# Editing a nanobody against a HicB family antitoxin

The target is a bacterial HicB family antitoxin from a type II toxin-antitoxin system.

Target sequence: MRYVYPVTLVKDEDGEFLATSRDVPEAITSGATESEALQAMSDALGAALAGYVLDQQDVPSPSTPAQGEYLVPVAALVAAKLALRSAMQSEGVNNTELARRLHLSEGAIRRLVDMDHASRMDRVIAALAVLGAGIIIEDQRQTMVAA

Starting nanobody, numbered sequentially along the chain: QVQLQESGGGLVAAGGSLRLSCAASGNIRRILATGWYRQAPGKERELVASITINGRALYADSVKGRFTISRDNAKNTVYLAMASLKPEDTAVYYCAAILKGSGTLPFTNEAAYDYWGQGTQVTVSS

The two are predicted to dock like this:
């Protein structure tokens, strides 16, 4: 899945920017500038999506972006961990089995799948590989969807 | 600093209606979202409904179609209109607010809320 969501920015009466997502309605934040609001929204989206995983709910798929919306990626490590948890679910692989395949403790796997733990990206990619999965990294050249 | 005051709680028969009010005072321009939570005895506090400063509303599944959250900007008040009330809606109802710049947690997460009211009791009799 591409963890990149369309986001609406609206300038409020104080000149701050309000960020909302129609795909992830519980994610809302603000920033003093467009750049700050979009960065805060990247974090808010990551936190909201991690909540879906914790509650064993399907992570919302991004909608087709509309003109004037901003494409906001979830932080790369969070996106990679979401992909790992999705691959584990798809393959029916629990923490014990993944630990066995990687020759790691269950504790190491618990940290690897923890959205709040600062894991190394190469460790997440290696775990994806044992599940027959990978990630694609794409640079973003424009945030706003043009006409 | 924001202060929140709930009102409108009370005793109501099952199938009845009640409207809760949450009046905000202080630095109200900093409010990003307002939510209603409830806590029944022996249970964890749970989100009922929330509304953003731009009017977007979200509801818990248990109250969809029965409860409506709204804002009156002129009065700096958020309302929770509750209809078709059931005994399981009996709880203390709390108003809470998220401020601009306070973090990035989703408004369905209790920890996102910076300020809380004192609570108002709603009791639904059978």
């Amino acid at each position: 899945m591409r963890y990149v969501y369309p986001v609406t920015l609206v300038k409020d009466e104080d000149g701050e920017f309000l960020a909302t997502s129609r795909d992830v309605p519980e994610a809302i934040t603000s920033g003093a500038t467009e750049s700050e609001a979009l960065q805060a929204m990247s974090d808010a989206l990551g936190a909201a999506l991690a909540g879906y995983v914790l509650d064993q709910q399907d992570v919302p798929s991004p909608s087709t972006p509309a003109q004037g919306e901003y494409l906001v990626p979830v932080a790369a490590l969070v996106a990679a961990k979401l992909a790992l948890r999705s691959a584990m679910q798809s393959e029916g692989v629990n923490n014990t089995e993944l630990a066995r395949r990687l020759h790691l403790s269950e504790g190491a796997i618990r940290r690897l799948v923890d959205m709040d733990h600062a894991s190394r990206m190469d460790r997440v990619i290696a775990a994806l590989a044992v599940l027959g999965a990978g990630i694609i990294i794409e640079d973003q050249r424009q945030t706003m969807v043009a006409a | 600093q924001v202060q929140l005051q709930e009102s409108g709680g009370g005793l109501v028969a099952a199938g009845g209606s009640l409207r809760l009010s949450c009046a905000a005072s202080g630095n109200i321009r900093r409010i990003l979202a307002t939510g209603w939570y409830r806590q029944a005895p022996g249970k964890e506090r749970e989100l009922v409904a929330s509304i953003t400063i731009n009017g977007r509303a979200l509801y818990a599944d248990s109250v969809k179609g029965r409860f409506t959250i709204s804002r009156d900007n002129a009065k700096n008040t958020v309302y929770l209109a509750m209809a078709s009330l059931k005994p399981e809606d009996t709880a203390v109802y709390y108003c809470a607010a998220i401020l601009k710049g306070s973090g990035t947690l989703p408004f369905t997460n209790e920890a996102a809320y910076d300020y809380w009211g004192q609570g108002t009791q709603v009791t639904v009799s059978s």

Every structure and outcome here is a computed prediction, with no laboratory measurement behind it.

## L to V at position 32 and L to F at position 58

Is changing L to V at position 32, together with L to F at position 58, an upgrade?

No, it is a predicted downgrade, and the starting design remains the running best. The binder's L32, in CDR1, rests against the target's L18, I28 and T29, while L58, in CDR2, meets the target's P25. With both edits, the binder cannot be placed reliably. Valine may be too short to reach across the target's strands, or phenylalanine too bulky beside P25, but the two effects cannot be separated.

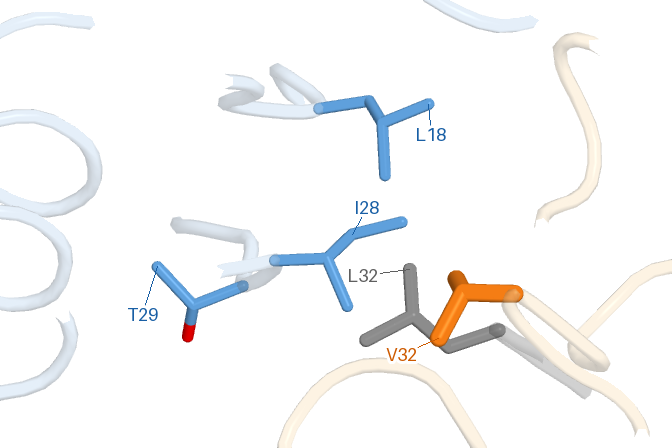
L to V at position 32 near the target's L18, I28 and T29, with the old side chain in gray, the new one in orange and target residues in blue. These views use one predicted model apiece and draw its polar contacts as dashes; the discussion ignores those that don't recur across predictions.

## G to V at position 103

Is the variant with G to V at position 103 worse at binding the target than the running best?

No, it is predicted to be better, and it becomes the running best. In CDR3, glycine only grazes the target's T29. Valine leans against that residue and hydrogen-bonds to it through its own backbone. The binder's G101 also gains backbone hydrogen bonds to the target's T29 and S30, although its T104 loses contact with the target's A40 and A44. Valine is less flexible than glycine and favors an extended backbone, so it may settle the loop along the target's strand.

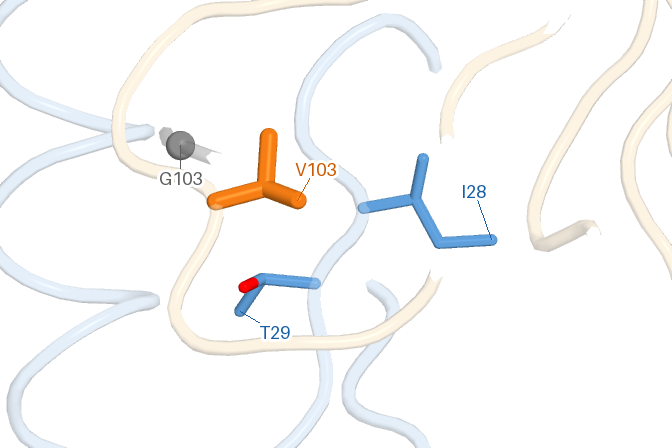
G to V at position 103, beside the target's I28 and T29.

## P to H at position 106

Relative to the running best, would P to H at position 106 be expected to raise or lower binding?

Lower it, most likely by a lot, so proline stays. The binder's P106, in CDR3, nestles against the target's E26 and the helical residues A47 and A48. With histidine, no dependable binding position emerges. A compact ring that restrains the backbone probably suits this spot better than a larger, polar one.

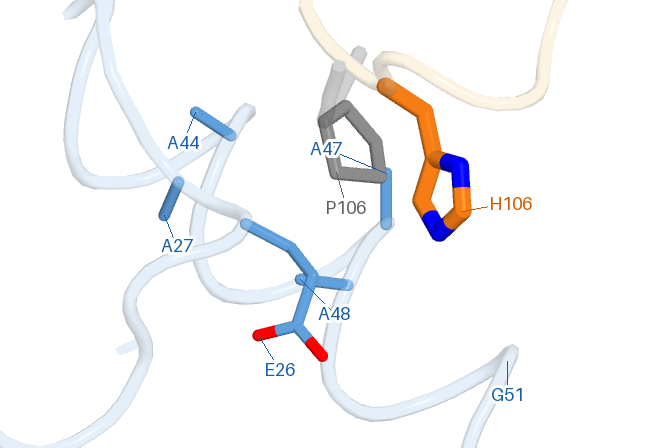
P to H at position 106, among target residues including E26, A47 and A48.

## T to Y at position 104

Could T to Y at position 104 weaken the interaction with the target?

Yes, it is predicted to weaken it greatly, and the edit is dropped. The binder's T104 sits against D43 on the target's helix. Tyrosine gives up that contact and only brushes the target's T29 and A44, while the binder's G101 loses its hydrogen bond to T29 and its backbone pairing with S30. The large ring may nudge CDR3 away from the strand.

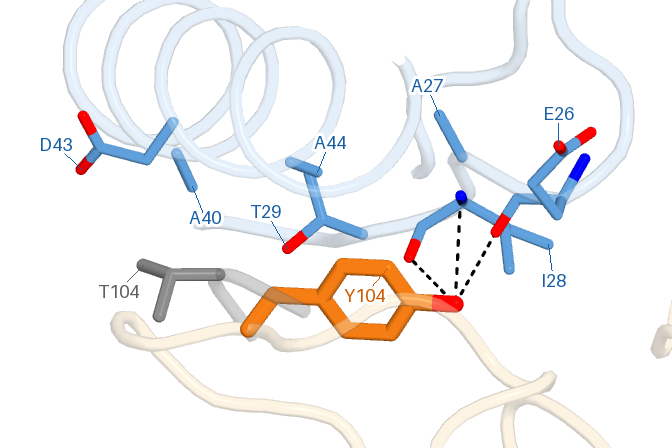
T to Y at position 104, with target residues including T29, D43 and A44.

## P to F at position 106

Is P to F at position 106 an upgrade?

No, it is a large predicted downgrade, and proline again stays. Phenylalanine still meets the target's A47 and A48 but loses E26, and the binder's G101 loses its hydrogen bonds to the target's T29 and S30. Since both a polar and a nonpolar aromatic ring fare badly here, size or the loss of proline's rigidity is a likelier cause than polarity.

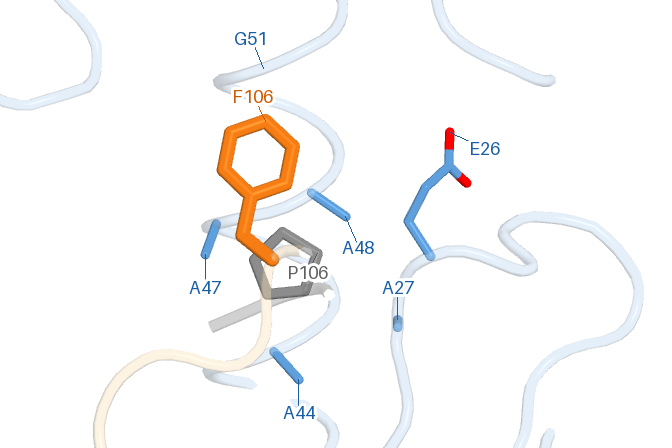
P to F at position 106, near target residues including E26, A47 and A48.

## L to Q at position 32

Would a variant with L to Q at position 32 bind worse than the running best?

Yes, much worse in the prediction, so leucine is kept. In the running best, the binder's L32 covers the target's I28 and T29. With glutamine, the modelled complex becomes uncertain. A polar amide is probably a poor partner for the hydrocarbon side chain of I28. Together with the earlier design containing valine, this is consistent with a need for both nonpolar character and enough reach.

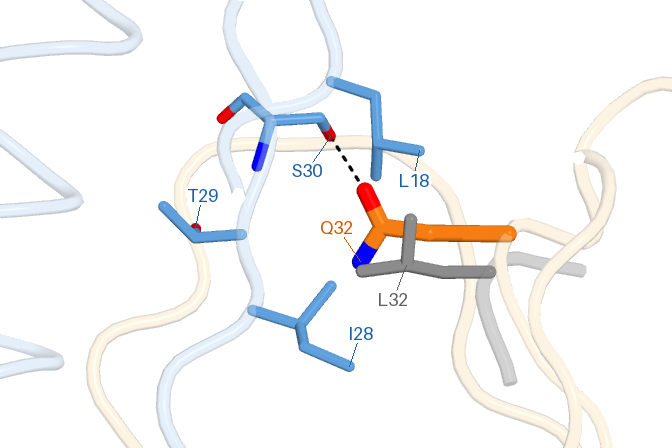
L to Q at position 32, facing the target's L18, I28, T29 and S30.

## F to W at position 107

Would F to W at position 107 be expected to raise or lower binding?

Lower it sharply, most likely, and the running best is unchanged. The binder's F107, in CDR3, lies against the target's P25, E26 and I28 and forms a backbone-to-backbone hydrogen bond with E26. Tryptophan keeps all this and adds hydrogen bonds to the backbone of P25 and E26, while the binder's R56 gains contact with the target's T20. The contacts do not explain the drop, though the bigger ring may be hard to accommodate.

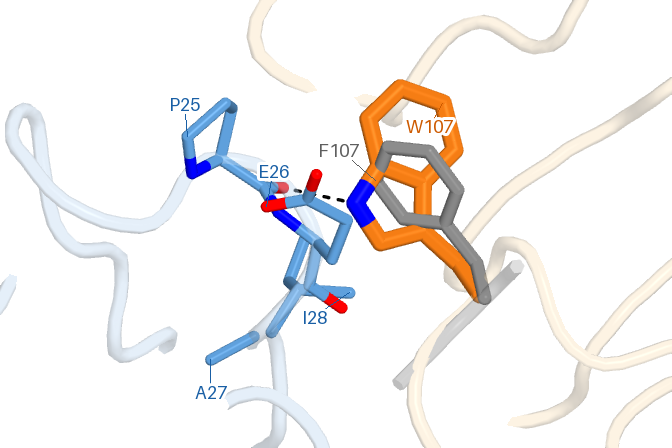
F to W at position 107, alongside the target's P25, E26, A27 and I28.

## G to R at position 101 and V to E at position 103

Could G to R at position 101, combined with V to E at position 103, weaken the interaction?

Yes, the pair likely weakens it severely, and neither edit is kept. The binder's G101 hydrogen-bonds through its backbone to the target's T29 and S30, and V103 both touches and hydrogen-bonds to T29. The variant has no trustworthy placement on the target. Long, charged side chains may obstruct the close approach these bonds need, though either edit could be responsible.

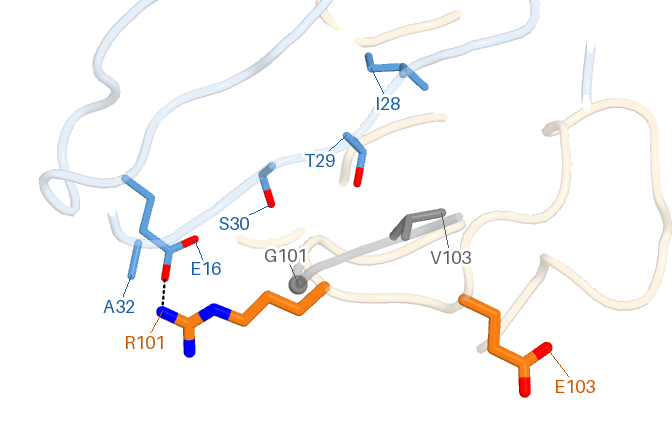
G to R at position 101 and V to E at position 103, near target residues including E16, T29 and S30.

## T to I at position 108

Is T to I at position 108 an upgrade?

No, it is a steep downgrade in the prediction, so threonine remains. The binder's T108, in CDR3, rests against the target's E26, and with isoleucine the binding position is unresolved. Both side chains branch near the backbone, but isoleucine is larger and lacks a hydroxyl. A small polar group may be more comfortable next to the acidic E26.

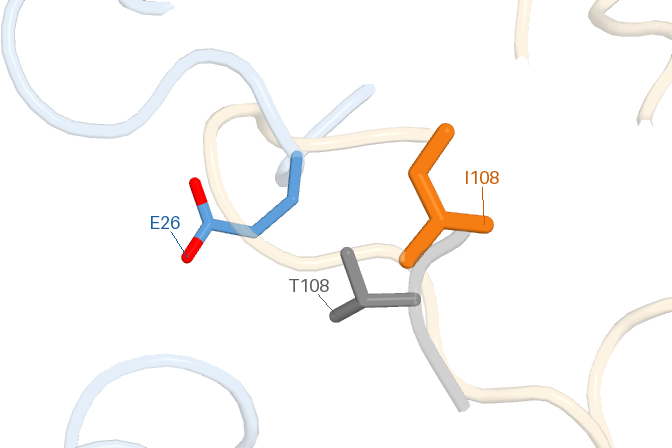
T to I at position 108 beside the target's E26, with the variant overlaid on the earlier design's pose.

## F to I at position 107

Does F to I at position 107 make binding worse than in the running best?

No, predicted binding is far better, and this design becomes the running best, carrying V103 with it. Isoleucine retains the backbone hydrogen bond and contact with the target's E26 but gives up phenylalanine's contacts with P25 and I28. Those losses do not explain the gain. One possibility is that a smaller, branched side chain lets the binder's backbone sit more comfortably against E26.

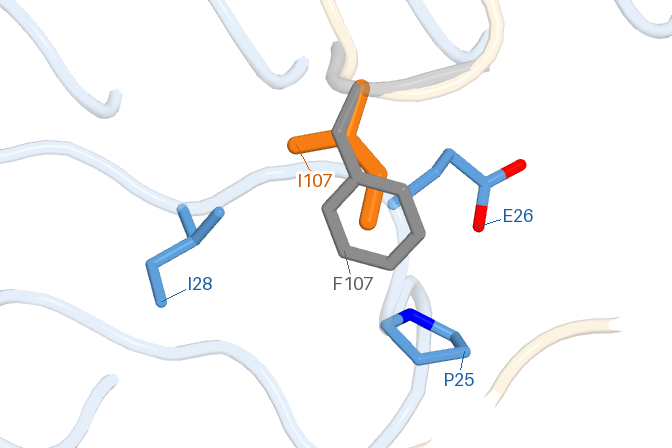
F to I at position 107, next to the target's P25, E26 and I28.

## I to Y at position 107

Relative to the running best, would I to Y at position 107 be expected to raise or lower binding?

Lower it substantially, most likely, so isoleucine stays. Tyrosine keeps the backbone bond to the target's E26 and restores contact with P25 and I28, but the binder's R29 loses a salt bridge to the target's E13. Phenylalanine, tryptophan and tyrosine all touch more of the target here than isoleucine and all fare worse, suggesting that aromatic bulk carries a cost.

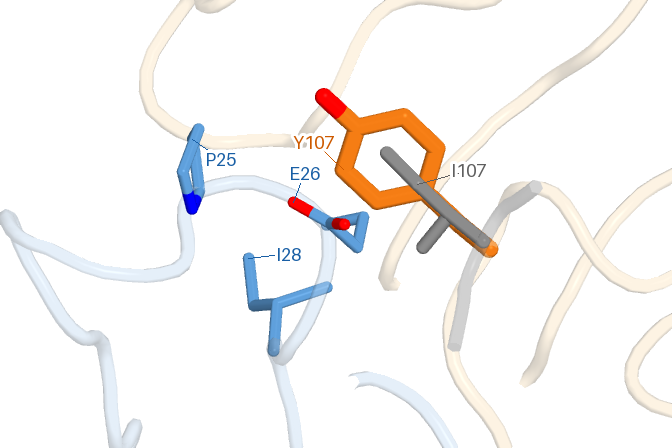
I to Y at position 107, with the target's P25, E26 and I28.

## R to K at position 30

Could R to K at position 30 weaken the interaction?

That is unlikely; predicted binding stays about the same, and arginine is retained. In the binder's CDR1, either residue forms a salt bridge with the target's E16. A positive charge on a long, flexible side chain appears to matter more than the shape of its tip.

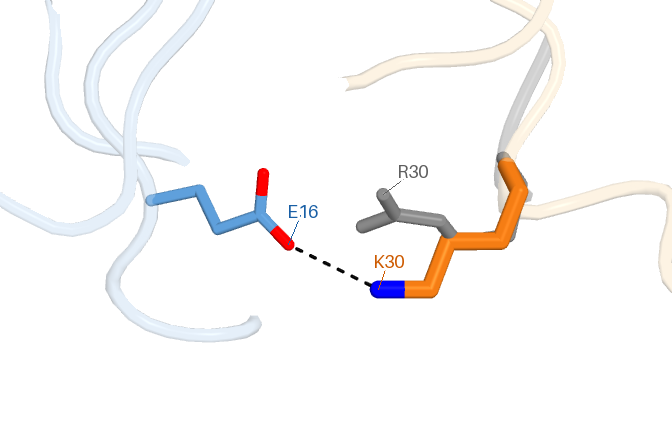
R to K at position 30, opposite the target's E16.

## L to H at position 105

Is L to H at position 105 an upgrade?

No, it is a major predicted downgrade, and leucine is kept. The binder's L105, in CDR3, only skims the target's A47. Histidine makes no consistent target contact, while the binder's N54 gains contact with the target's L18. Such small shifts do not account for the drop, so leucine may be helping to shape the loop.

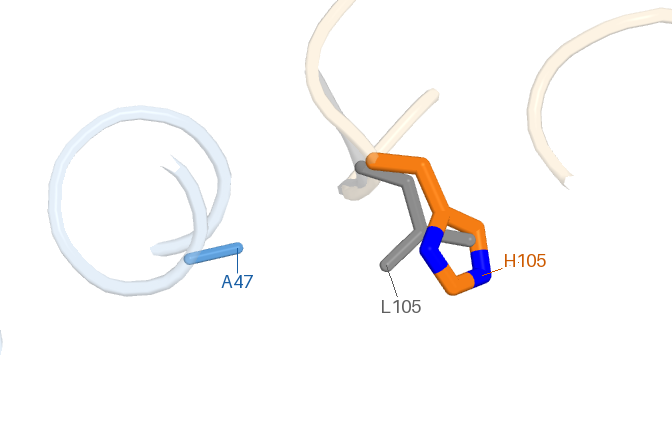
L to H at position 105, near the target's A47.

## R to V at position 56 and S to N at position 102

Is the variant with R to V at position 56 and S to N at position 102 a worse binder than the running best?

No, it is predicted to be better, and it takes over as the running best. In CDR2, the binder's R56 leans on the target's P25, which valine only grazes. In CDR3, S102 lightly touches the target's T29, S30 and A40, and asparagine extends that light contact to G31, A32 and E36. It may fill the space between strand and helix more fully, but the contacts are faint and neither edit can be credited alone.

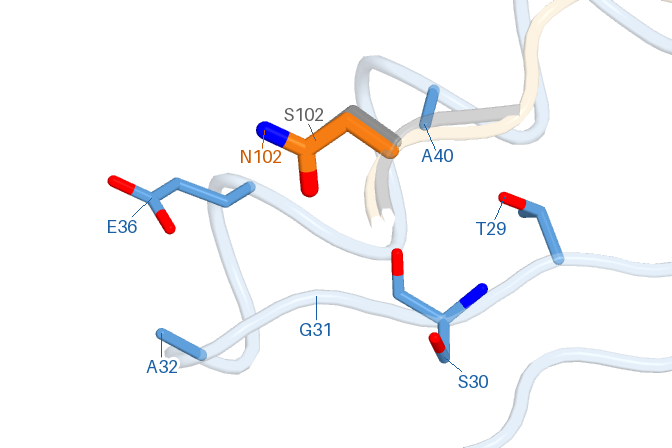
S to N at position 102, among the target's T29, S30, G31, A32, E36 and A40.

## I to P at position 107

Would I to P at position 107 be expected to raise or lower binding?

Lower it heavily, most likely, and the edit is discarded. The binder's I107 touches the target's E26 and pairs with its backbone, whereas the proline variant has no reliable placement. Proline lacks a backbone NH and restricts the chain's angles, either of which could disrupt that pairing. Being smaller than an aromatic residue is apparently not enough.

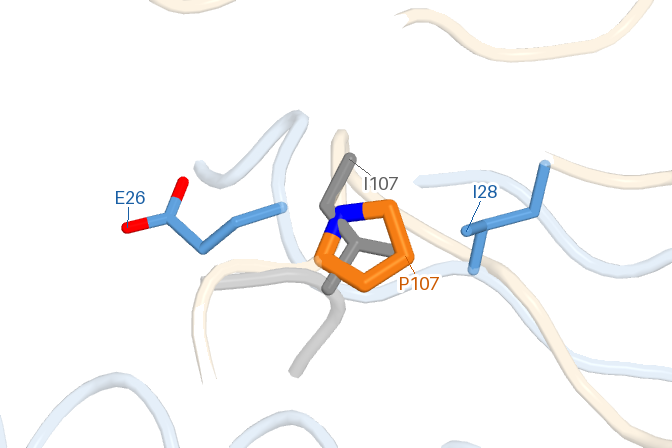
I to P at position 107 near the target's E26 and I28, with the variant overlaid on the earlier design's pose.

## The final design

The best design overall carries R to V at position 56, S to N at position 102, G to V at position 103 and F to I at position 107. It is predicted to bind far better than the starting nanobody, and its interface is modelled with confidence.

Final sequence: QVQLQESGGGLVAAGGSLRLSCAASGNIRRILATGWYRQAPGKERELVASITINGVALYADSVKGRFTISRDNAKNTVYLAMASLKPEDTAVYYCAAILKGNVTLPITNEAAYDYWGQGTQVTVSS

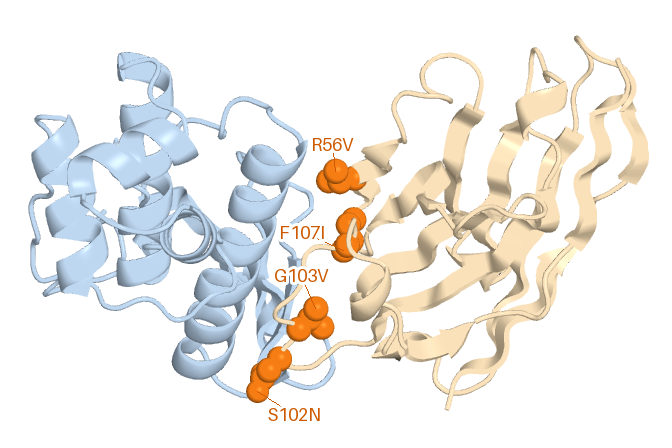
The whole final complex, with the target in pale blue, the binder in pale orange and side chains that differ from the start as orange spheres.

## What does this target want from a binder?

The predictions favor a CDR3 whose backbone hydrogen-bonds to the target, with the binder's G101 meeting T29 and S30, V103 meeting T29, and I107 meeting E26. They favor compact side chains along this loop: glycine at 101, valine at 103, threonine at 104 and 108, proline at 106 and isoleucine at 107. Leucine is preferred to histidine at 105, and N102 and V56 are supported only as a pair.

Around the loop, the binder's L32 and T52 cover the target's I28, I53 meets L18, and L58 meets P25 and E26, with nonpolar character apparently important at 32. Positive side chains match the target's acidic patch: the binder's R29 pairs with E13 and D14, K100 with D12, and arginine or lysine at 30 with E16.

The predictions argue against aromatic rings at binder positions 104 to 107, proline at 107, glutamine at 32, isoleucine at 108, and the combinations of R101 with E103 and V32 with F58. Extra contacts alone do not ensure better predicted binding; a loop that fits closely and keeps its backbone hydrogen bonds appears to matter more.